Biochemist: The target is a CdiI immunity protein domain-containing protein from Hyphomicrobiales, with this sequence: MGCSLSPELSSLIDAHRVAFETFEATHEDDENFLTASRAEDLARYDVALRTCVSDAEFVGKLRYLLEIERSLWGDPEFLTQFGSIAVAVKEYLDQSATPQ

The starting design is an 86-residue minibinder: GKSFQKIADLPDRGIELYVSKDEDEAMIFDKKTGEEKKIKVSDLTDGEKKKIKALLKAVNEGKEVDEEQAQIIVDHIVYKIKKISQ

Folding the sequences together gives this model.
Amino acid sequence: MGCSLSPELSSLIDAHRVAFETFEATHEDDENFLTASRAEDLARYDVALRTCVSDAEFVGKLRYLLEIERSLWGDPEFLTQFGSIAVAVKEYLDQSATPQ
Amino acid sequence: GKSFQKIADLPDRGIELYVSKDEDEAMIFDKKTGEEKKIKVSDLTDGEKKKIKALLKAVNEGKEVDEEQAQIIVDHIVYKIKKISQ
């Protein structure tokens, strides 16, 4: 029936998508290259760490992060061990330990 | 032989990451075991290459290397080496 993502998570995803596209477009010789790389990393983990209000929102977060991780690394097999998906899963499990 | 430059040092993990001066190879050095493991940069994705180049650029410019960013890249390189060498 409608979007399952909260406005807060949607905003973080939008911010990360901008940072991701900027990083992809930034040449390594560009004076902004280091800033773009760091901004993309930080924004990606802001998404991963965002508290979800439902299982449906959590699944939406994971779908986004999987899309991005595949684009960045090409082979997401390790994602459950490290990276933004592993962080997102850990955050969700930790949230369950502190009920609202 | 081939010259390597350290681009990350993760003391909590006991691991150092190096890239060769010609940028053709990356190397993980495990300080705990003394083991060196290498991978050709050509075996990495474009995204992995760009993130490694960001670390290298920071080192070459004398800027602080963000340890969290370095750990992300080290984890990817360790994984790739393990997958290729199976």

How does it sit?

Structural biologist: Mainly on two helices. The first, carrying Lys50 and Lys51, lies against the target's Phe23, Phe33 and Leu34 and reaches its acidic Glu40 and Asp41. The second runs past the target's Tyr45, Phe78 and Phe82, and both touch its Trp73. All structures and outcomes here are computed, with binding effects predicted from modelled interfaces and never measured.

Biochemist: With that design as the template, what does K51Y+H76F do?

Structural biologist: The modelled interface deteriorates sharply. In the template, Lys51 forms salt bridges with the target's Glu40 and Asp41 and hydrogen-bonds to its Ser37, while His76 hydrogen-bonds to its Trp73. The new rings can replace neither the charge nor the histidine's bond, but the candidate has no reliable pose, and either edit could be responsible.

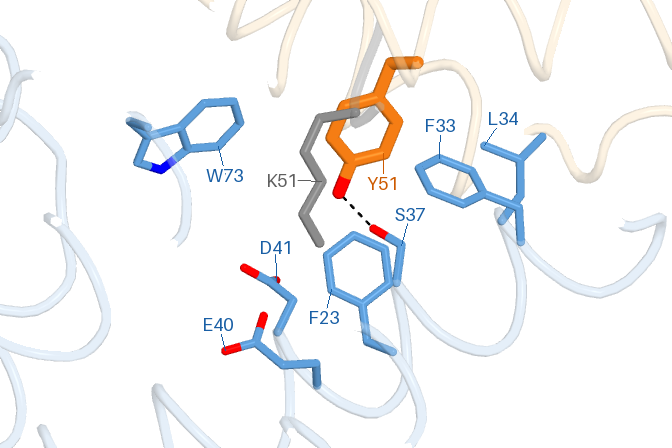
K51Y near the target's Ser37, Glu40 and Asp41, with the old side chain gray, the new one orange and target residues blue. The close-ups each come from a single predicted structure, whose polar contacts are dashed; the text counts only contacts that most of the models share.

Biochemist: And K57F+I73V?

Structural biologist: That ranks lower. Phe57 adds the target's Phe33 to the Leu34 contact that lysine made, but the shorter Val73 no longer reaches the target's Trp73. The binder's His76 also loses its bond to that tryptophan, so a looser second helix may outweigh the gain.

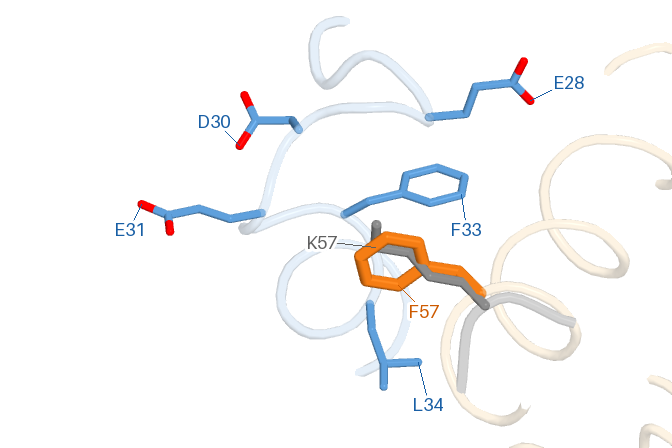
K57F beside the target's Phe33 and Leu34.

Biochemist: What about Q69I+K83N?

Structural biologist: The ranking is essentially unchanged, and the template stays. Ile69 rests on the target's Asp41 without glutamine's hydrogen bond, and Asn83 gives up salt bridges to the target's Asp75 and Glu77. Those polar links seem to contribute little overall.

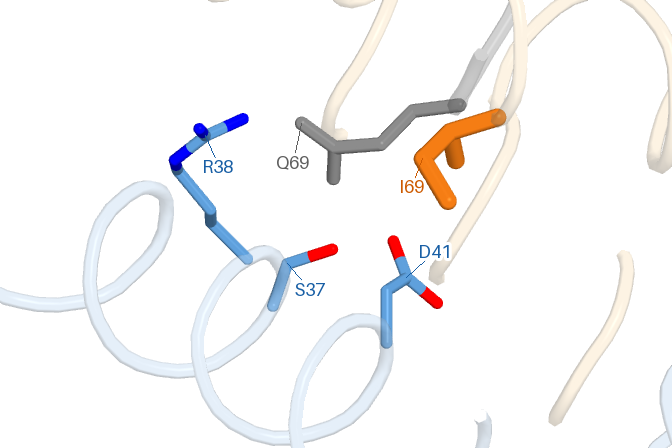
Q69I with the target's Ser37, Arg38 and Asp41.

Biochemist: How does K50I fare?

Structural biologist: It ranks far lower. Lys50 hydrogen-bonds to the target's backbone at Phe23, Glu24 and Thr26, where a helix ends, and lies against its Phe23 and Phe33. Isoleucine has no amine to offer those carbonyls, which may be why no convincing pose emerges.

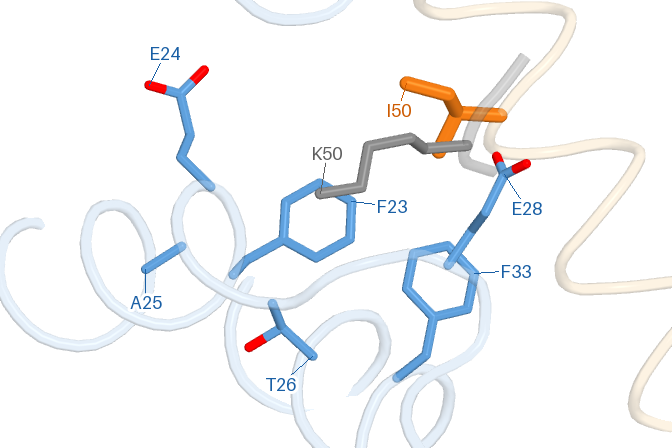
K50I near the target's Phe23, Glu24, Thr26 and Phe33.

Biochemist: What happens with G47V+Q69R?

Structural biologist: The modelled interface deteriorates. Val47 meets the target's Leu72, which glycine only grazed. Arg69 touches the target's Asp41 and Leu42, but loses the hydrogen bond and forms no salt bridge. The binder's Lys83 also parts from the target's Asp75. The added bulk apparently brings no net benefit.

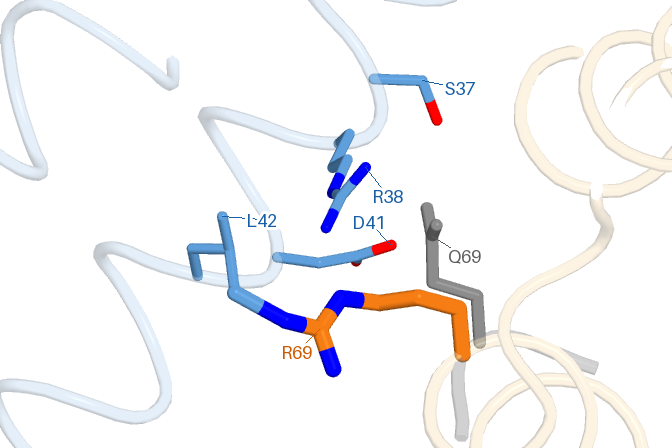
Q69R beside the target's Asp41 and Leu42.

Biochemist: And T45G+K51N?

Structural biologist: Much lower in the ranking, with no dependable pose. Thr45, in a binder loop, bonds to the backbone of the target's Leu72 and leans on its Trp73. Glycine removes that side chain, while asparagine is too short and neutral to copy Lys51's salt bridges. Both losses could matter.

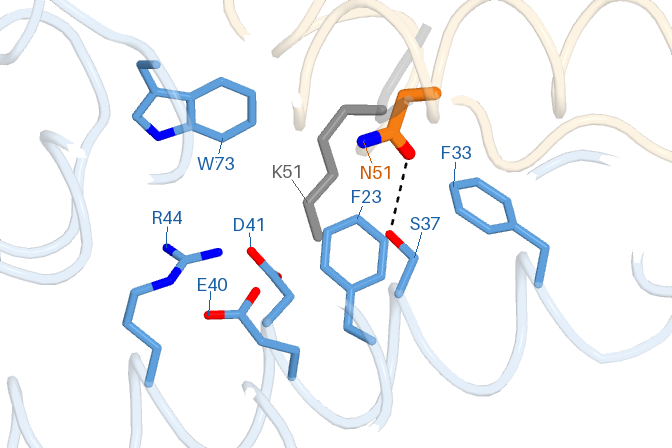
K51N with the target's Ser37, Glu40, Asp41 and Trp73.

Biochemist: What does K51Y do alone?

Structural biologist: It ranks lower, though less severely than with H76F, and its pose is again uncertain. Lysine lays its carbon chain against the target's Phe23 and Trp73 and delivers a charge to the acids beyond. Tyrosine could plausibly supply only the nonpolar part.

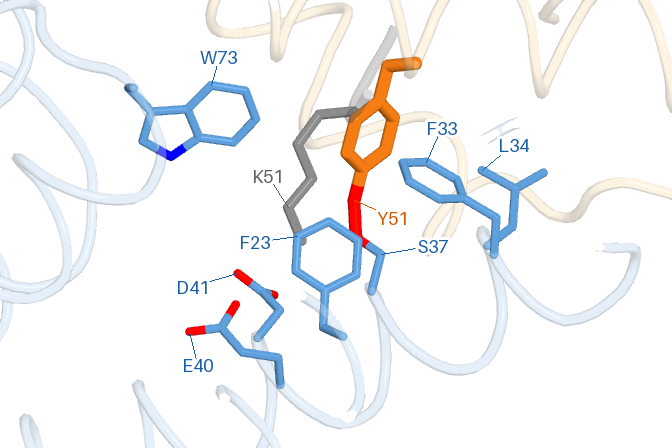
K51Y among the target's Phe23, Glu40, Asp41 and Trp73.

Biochemist: How about D43E?

Structural biologist: The modelled interface improves, and this candidate becomes the template. Neither aspartate nor glutamate at this binder loop position holds a steady contact with the target, so the contacts don't explain the gain.

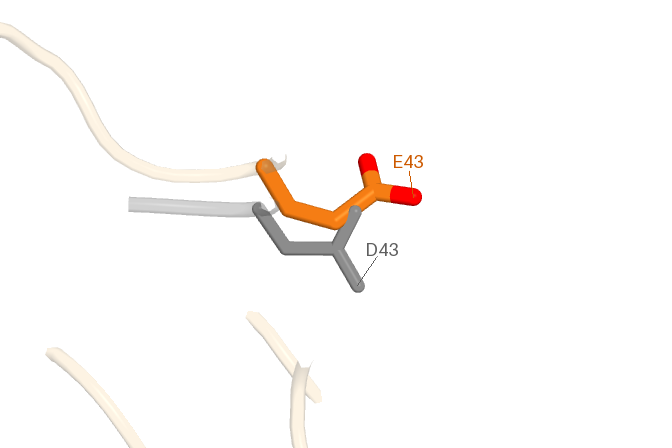
D43E, with no target residue close enough to be drawn.

Biochemist: On that template, what comes of H76L?

Structural biologist: A lower rank. Leucine sits against the target's Trp73 and Phe78, just as histidine does. A flat, polar ring may suit those aromatics better than a branched chain, though the contacts show no difference.

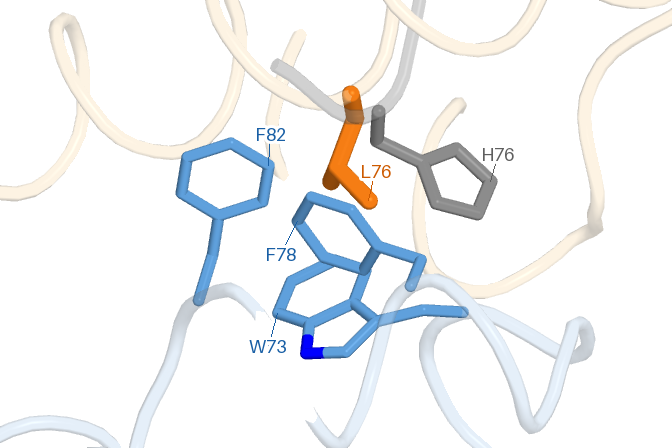
H76L with the target's Trp73, Phe78 and Phe82.

Biochemist: And K51Q?

Structural biologist: The modelled interface deteriorates badly. Gln51 keeps a hydrogen bond to the target's Ser37 and contact with its Trp73, but loses Phe23 and both salt bridges. The binder's Thr45, Lys53 and Gln69 shed contacts too. Hydrogen bonding without the charge appears insufficient here.

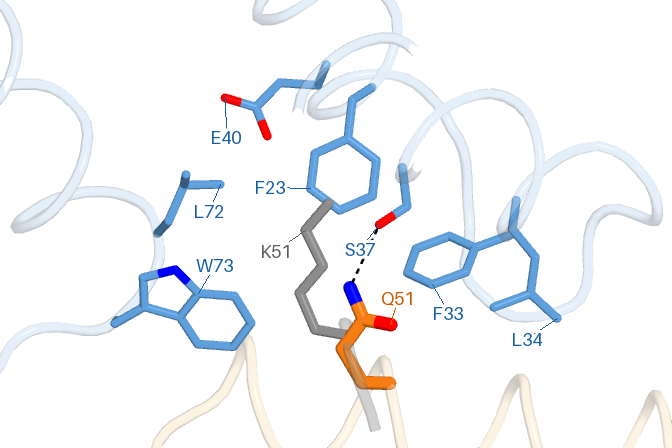
K51Q near the target's Ser37, Glu40 and Trp73.

Biochemist: Where does Q69V+I72V land?

Structural biologist: Higher, so both edits enter the template. Val69 gives up the bond to the target's Asp41 and only brushes it. Val72 keeps the target's Trp73 and trades its Tyr45 for Phe82. The binder's Arg13 and Gln71 now reach Phe82 too, and its Asp75 meets the target's Thr80, although Lys83 loses a salt bridge. Smaller side chains may let the second helix settle against that target loop, but neither edit can be credited alone.

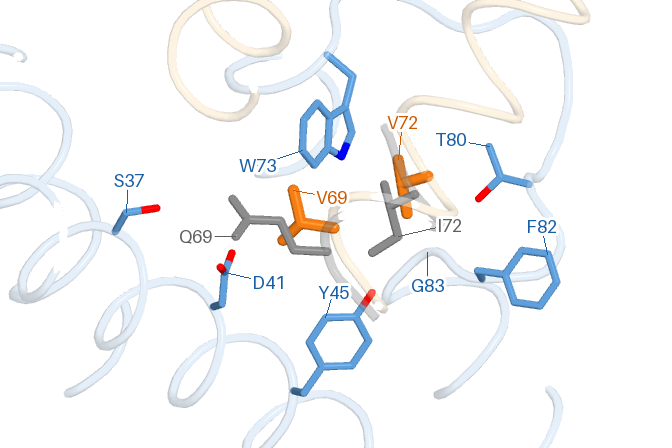
I72V and Q69V with the target's Asp41, Tyr45, Trp73 and Phe82.

Biochemist: What about G47M+V72L?

Structural biologist: This candidate ranks far lower and has no trustworthy pose. The template's Gly47 makes a backbone hydrogen bond with the target's Leu72, and Val72 fits against its Trp73 and Phe82. Both replacements are larger, so crowding at either spot is plausible.

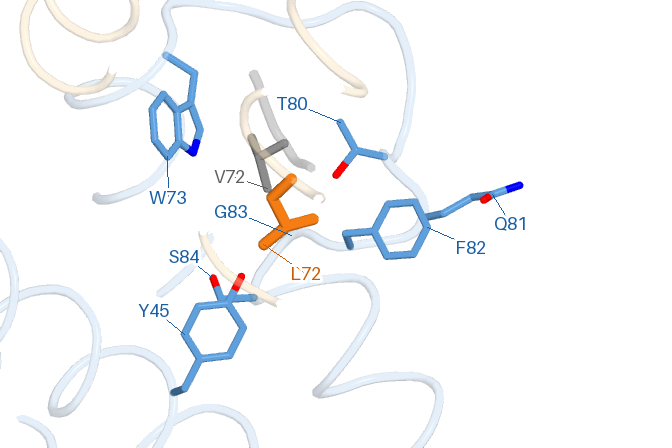
V72L laid onto the template's pose, near the target's Trp73, Thr80 and Phe82.

Biochemist: And E48V+Y79S?

Structural biologist: The modelled interface improves, and both edits are carried forward. Val48 rests on the target's Trp73 as glutamate did, without bringing a charge to the ring. Ser79 keeps contact with the target's Phe78 but drops tyrosine's bond to its Glu77, and the binder's Thr45 loses its bond to the target's Leu72. A more nonpolar neighbor for the tryptophan might help, but the contacts offer no clear explanation.

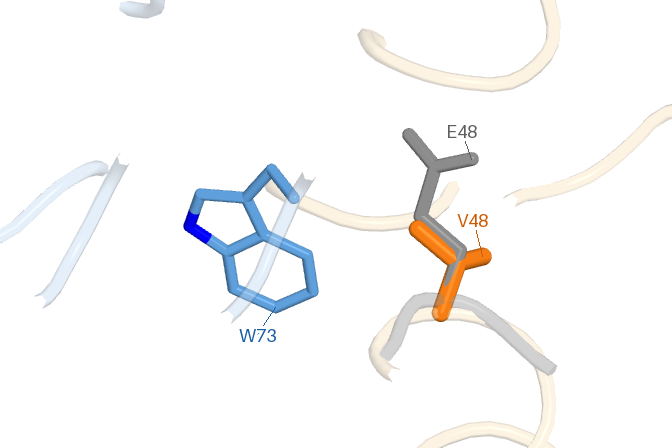
E48V beside the target's Trp73.

Biochemist: How does A54W+V69K compare with that template?

Structural biologist: It falls far below, with no settled pose. Ala54 lies against the target's Phe33, where tryptophan may not fit. Lysine in place of Val69 could in principle pair with the target's Asp41, but nothing shows that it does.

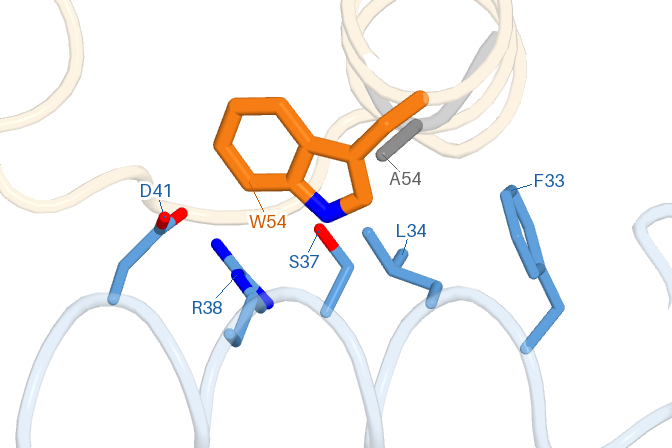
A54W laid onto the template's pose, by the target's Phe33, Leu34 and Ser37.

Biochemist: What does K50I+E61Q give?

Structural biologist: A steep deterioration in the modelled interface, and no reliable placement. Glu61 only skims the target's Leu34, whereas isoleucine removes Lys50's bonds to the target's backbone. Since K50I alone ranks far lower on the starting design, it is the likelier cause.

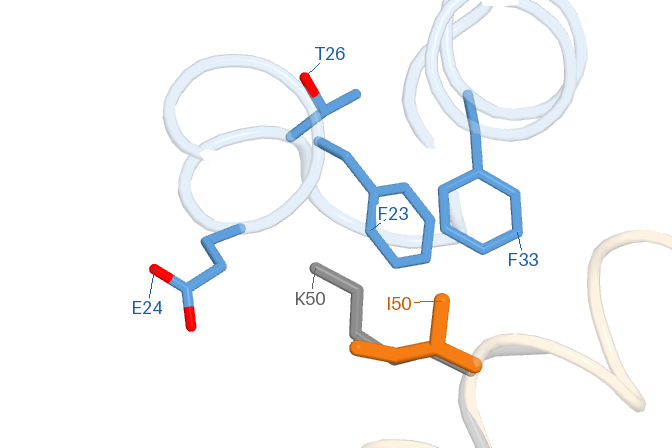
K50I laid onto the template's pose, with the target's Phe23, Glu24, Thr26 and Phe33.

Biochemist: And K51T?

Structural biologist: Far lower, without a convincing pose. Threonine is short and uncharged, so it presumably cannot stretch from the target's Leu72 and Trp73 to its Glu40 and Asp41. Lysine seems well suited despite the target's positive Arg44 nearby.

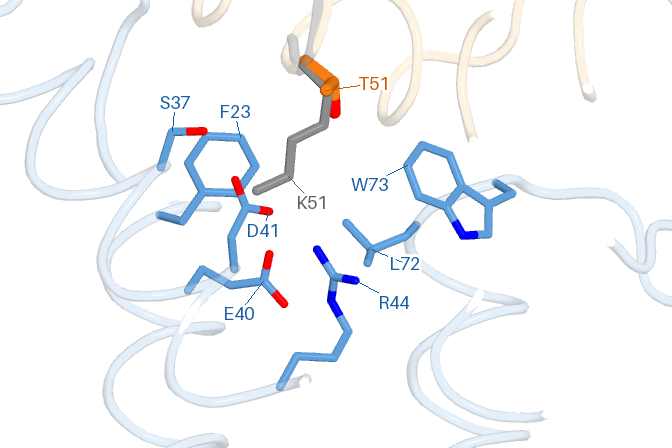
K51T laid onto the template's pose, near the target's Glu40, Asp41, Arg44 and Trp73.

Biochemist: What about E61A+D75W?

Structural biologist: The modelled interface deteriorates greatly, leaving the pose unresolved. Glu61 has little contact to lose, but the binder's Asp75 hydrogen-bonds to the target's Thr80 and touches its Phe78. Tryptophan would likely break that bond and crowd the loop, though its effect isn't isolated.

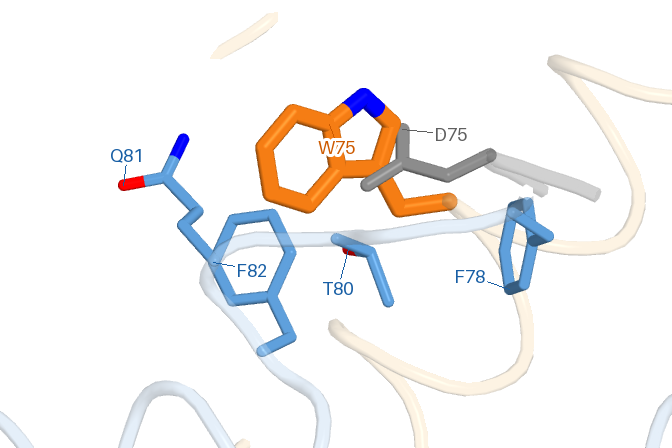
D75W laid onto the template's pose, beside the target's Phe78, Thr80 and Phe82.

Biochemist: How does K50E+Q71D do?

Structural biologist: It ranks much lower, and the binder sits differently. Glu50 holds no steady contact, and Asp71 leaves the target's Phe82 and merely grazes its Arg38. A carboxylate cannot donate hydrogen bonds to the carbonyls that held Lys50, which may contribute to the shift.

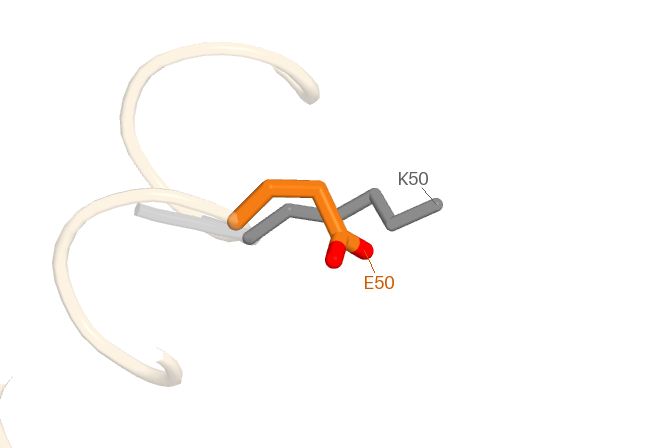
K50E with the old binder laid onto the new pose, and no target residue close enough to be drawn.

Biochemist: And Q71F+H76M?

Structural biologist: That ranks lower. Phe71 stays on the target's Phe82, and Met76 on its Trp73 and Phe78. The binder's Glu68 gains Phe82, while its Thr45 loses the target's Gly74. As with H76L, a more hydrophobic surface brings no predicted advantage, and the contacts don't reveal why.

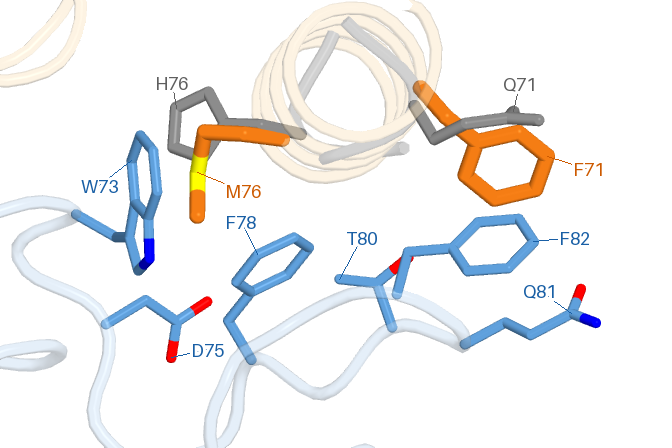
H76M and Q71F with the target's Trp73, Phe78 and Phe82.

Biochemist: Which design is best overall?

Structural biologist: The one carrying D43E+E48V+Q69V+I72V+Y79S, which ranks far higher than the start and has a confidently predicted interface: GKSFQKIADLPDRGIELYVSKDEDEAMIFDKKTGEEKKIKVSELTDGVKKKIKALLKAVNEGKEVDEEVAQVIVDHIVSKIKKISQ

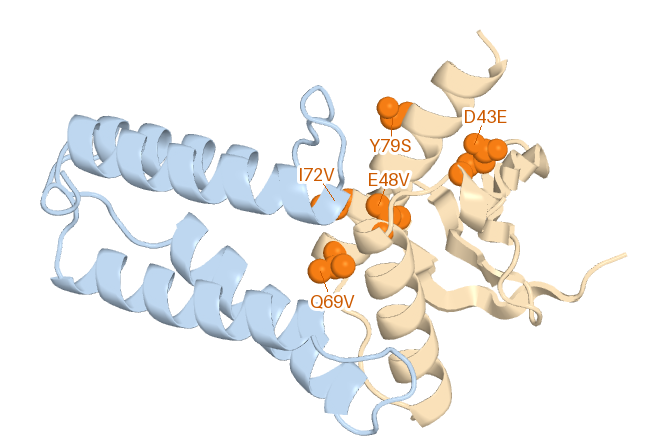
The final complex, with the target pale blue, the binder pale orange and side chains that differ from the start as orange spheres.

Biochemist: So what does this target want from a binder?

Structural biologist: The predictions favor two lysines on the first helix: Lys50 for the target's backbone at Phe23, Glu24 and Thr26, and Lys51 for its Ser37, Glu40 and Asp41. Every candidate replacing either ranks lower.

Around the target's Trp73, Phe78 and Phe82, they favor compact side chains, with valine at binder positions 48, 69 and 72 and serine at 79, though these come as pairs of edits. They also favor keeping His76 against the aromatics and the binder's Asp75 bonded to the target's Thr80. Glu43 is preferred for no visible reason.

They argue against removing either lysine's charge, making position 76 aliphatic and, less certainly because of accompanying edits, adding bulk at binder positions 47, 54, 72 or 75.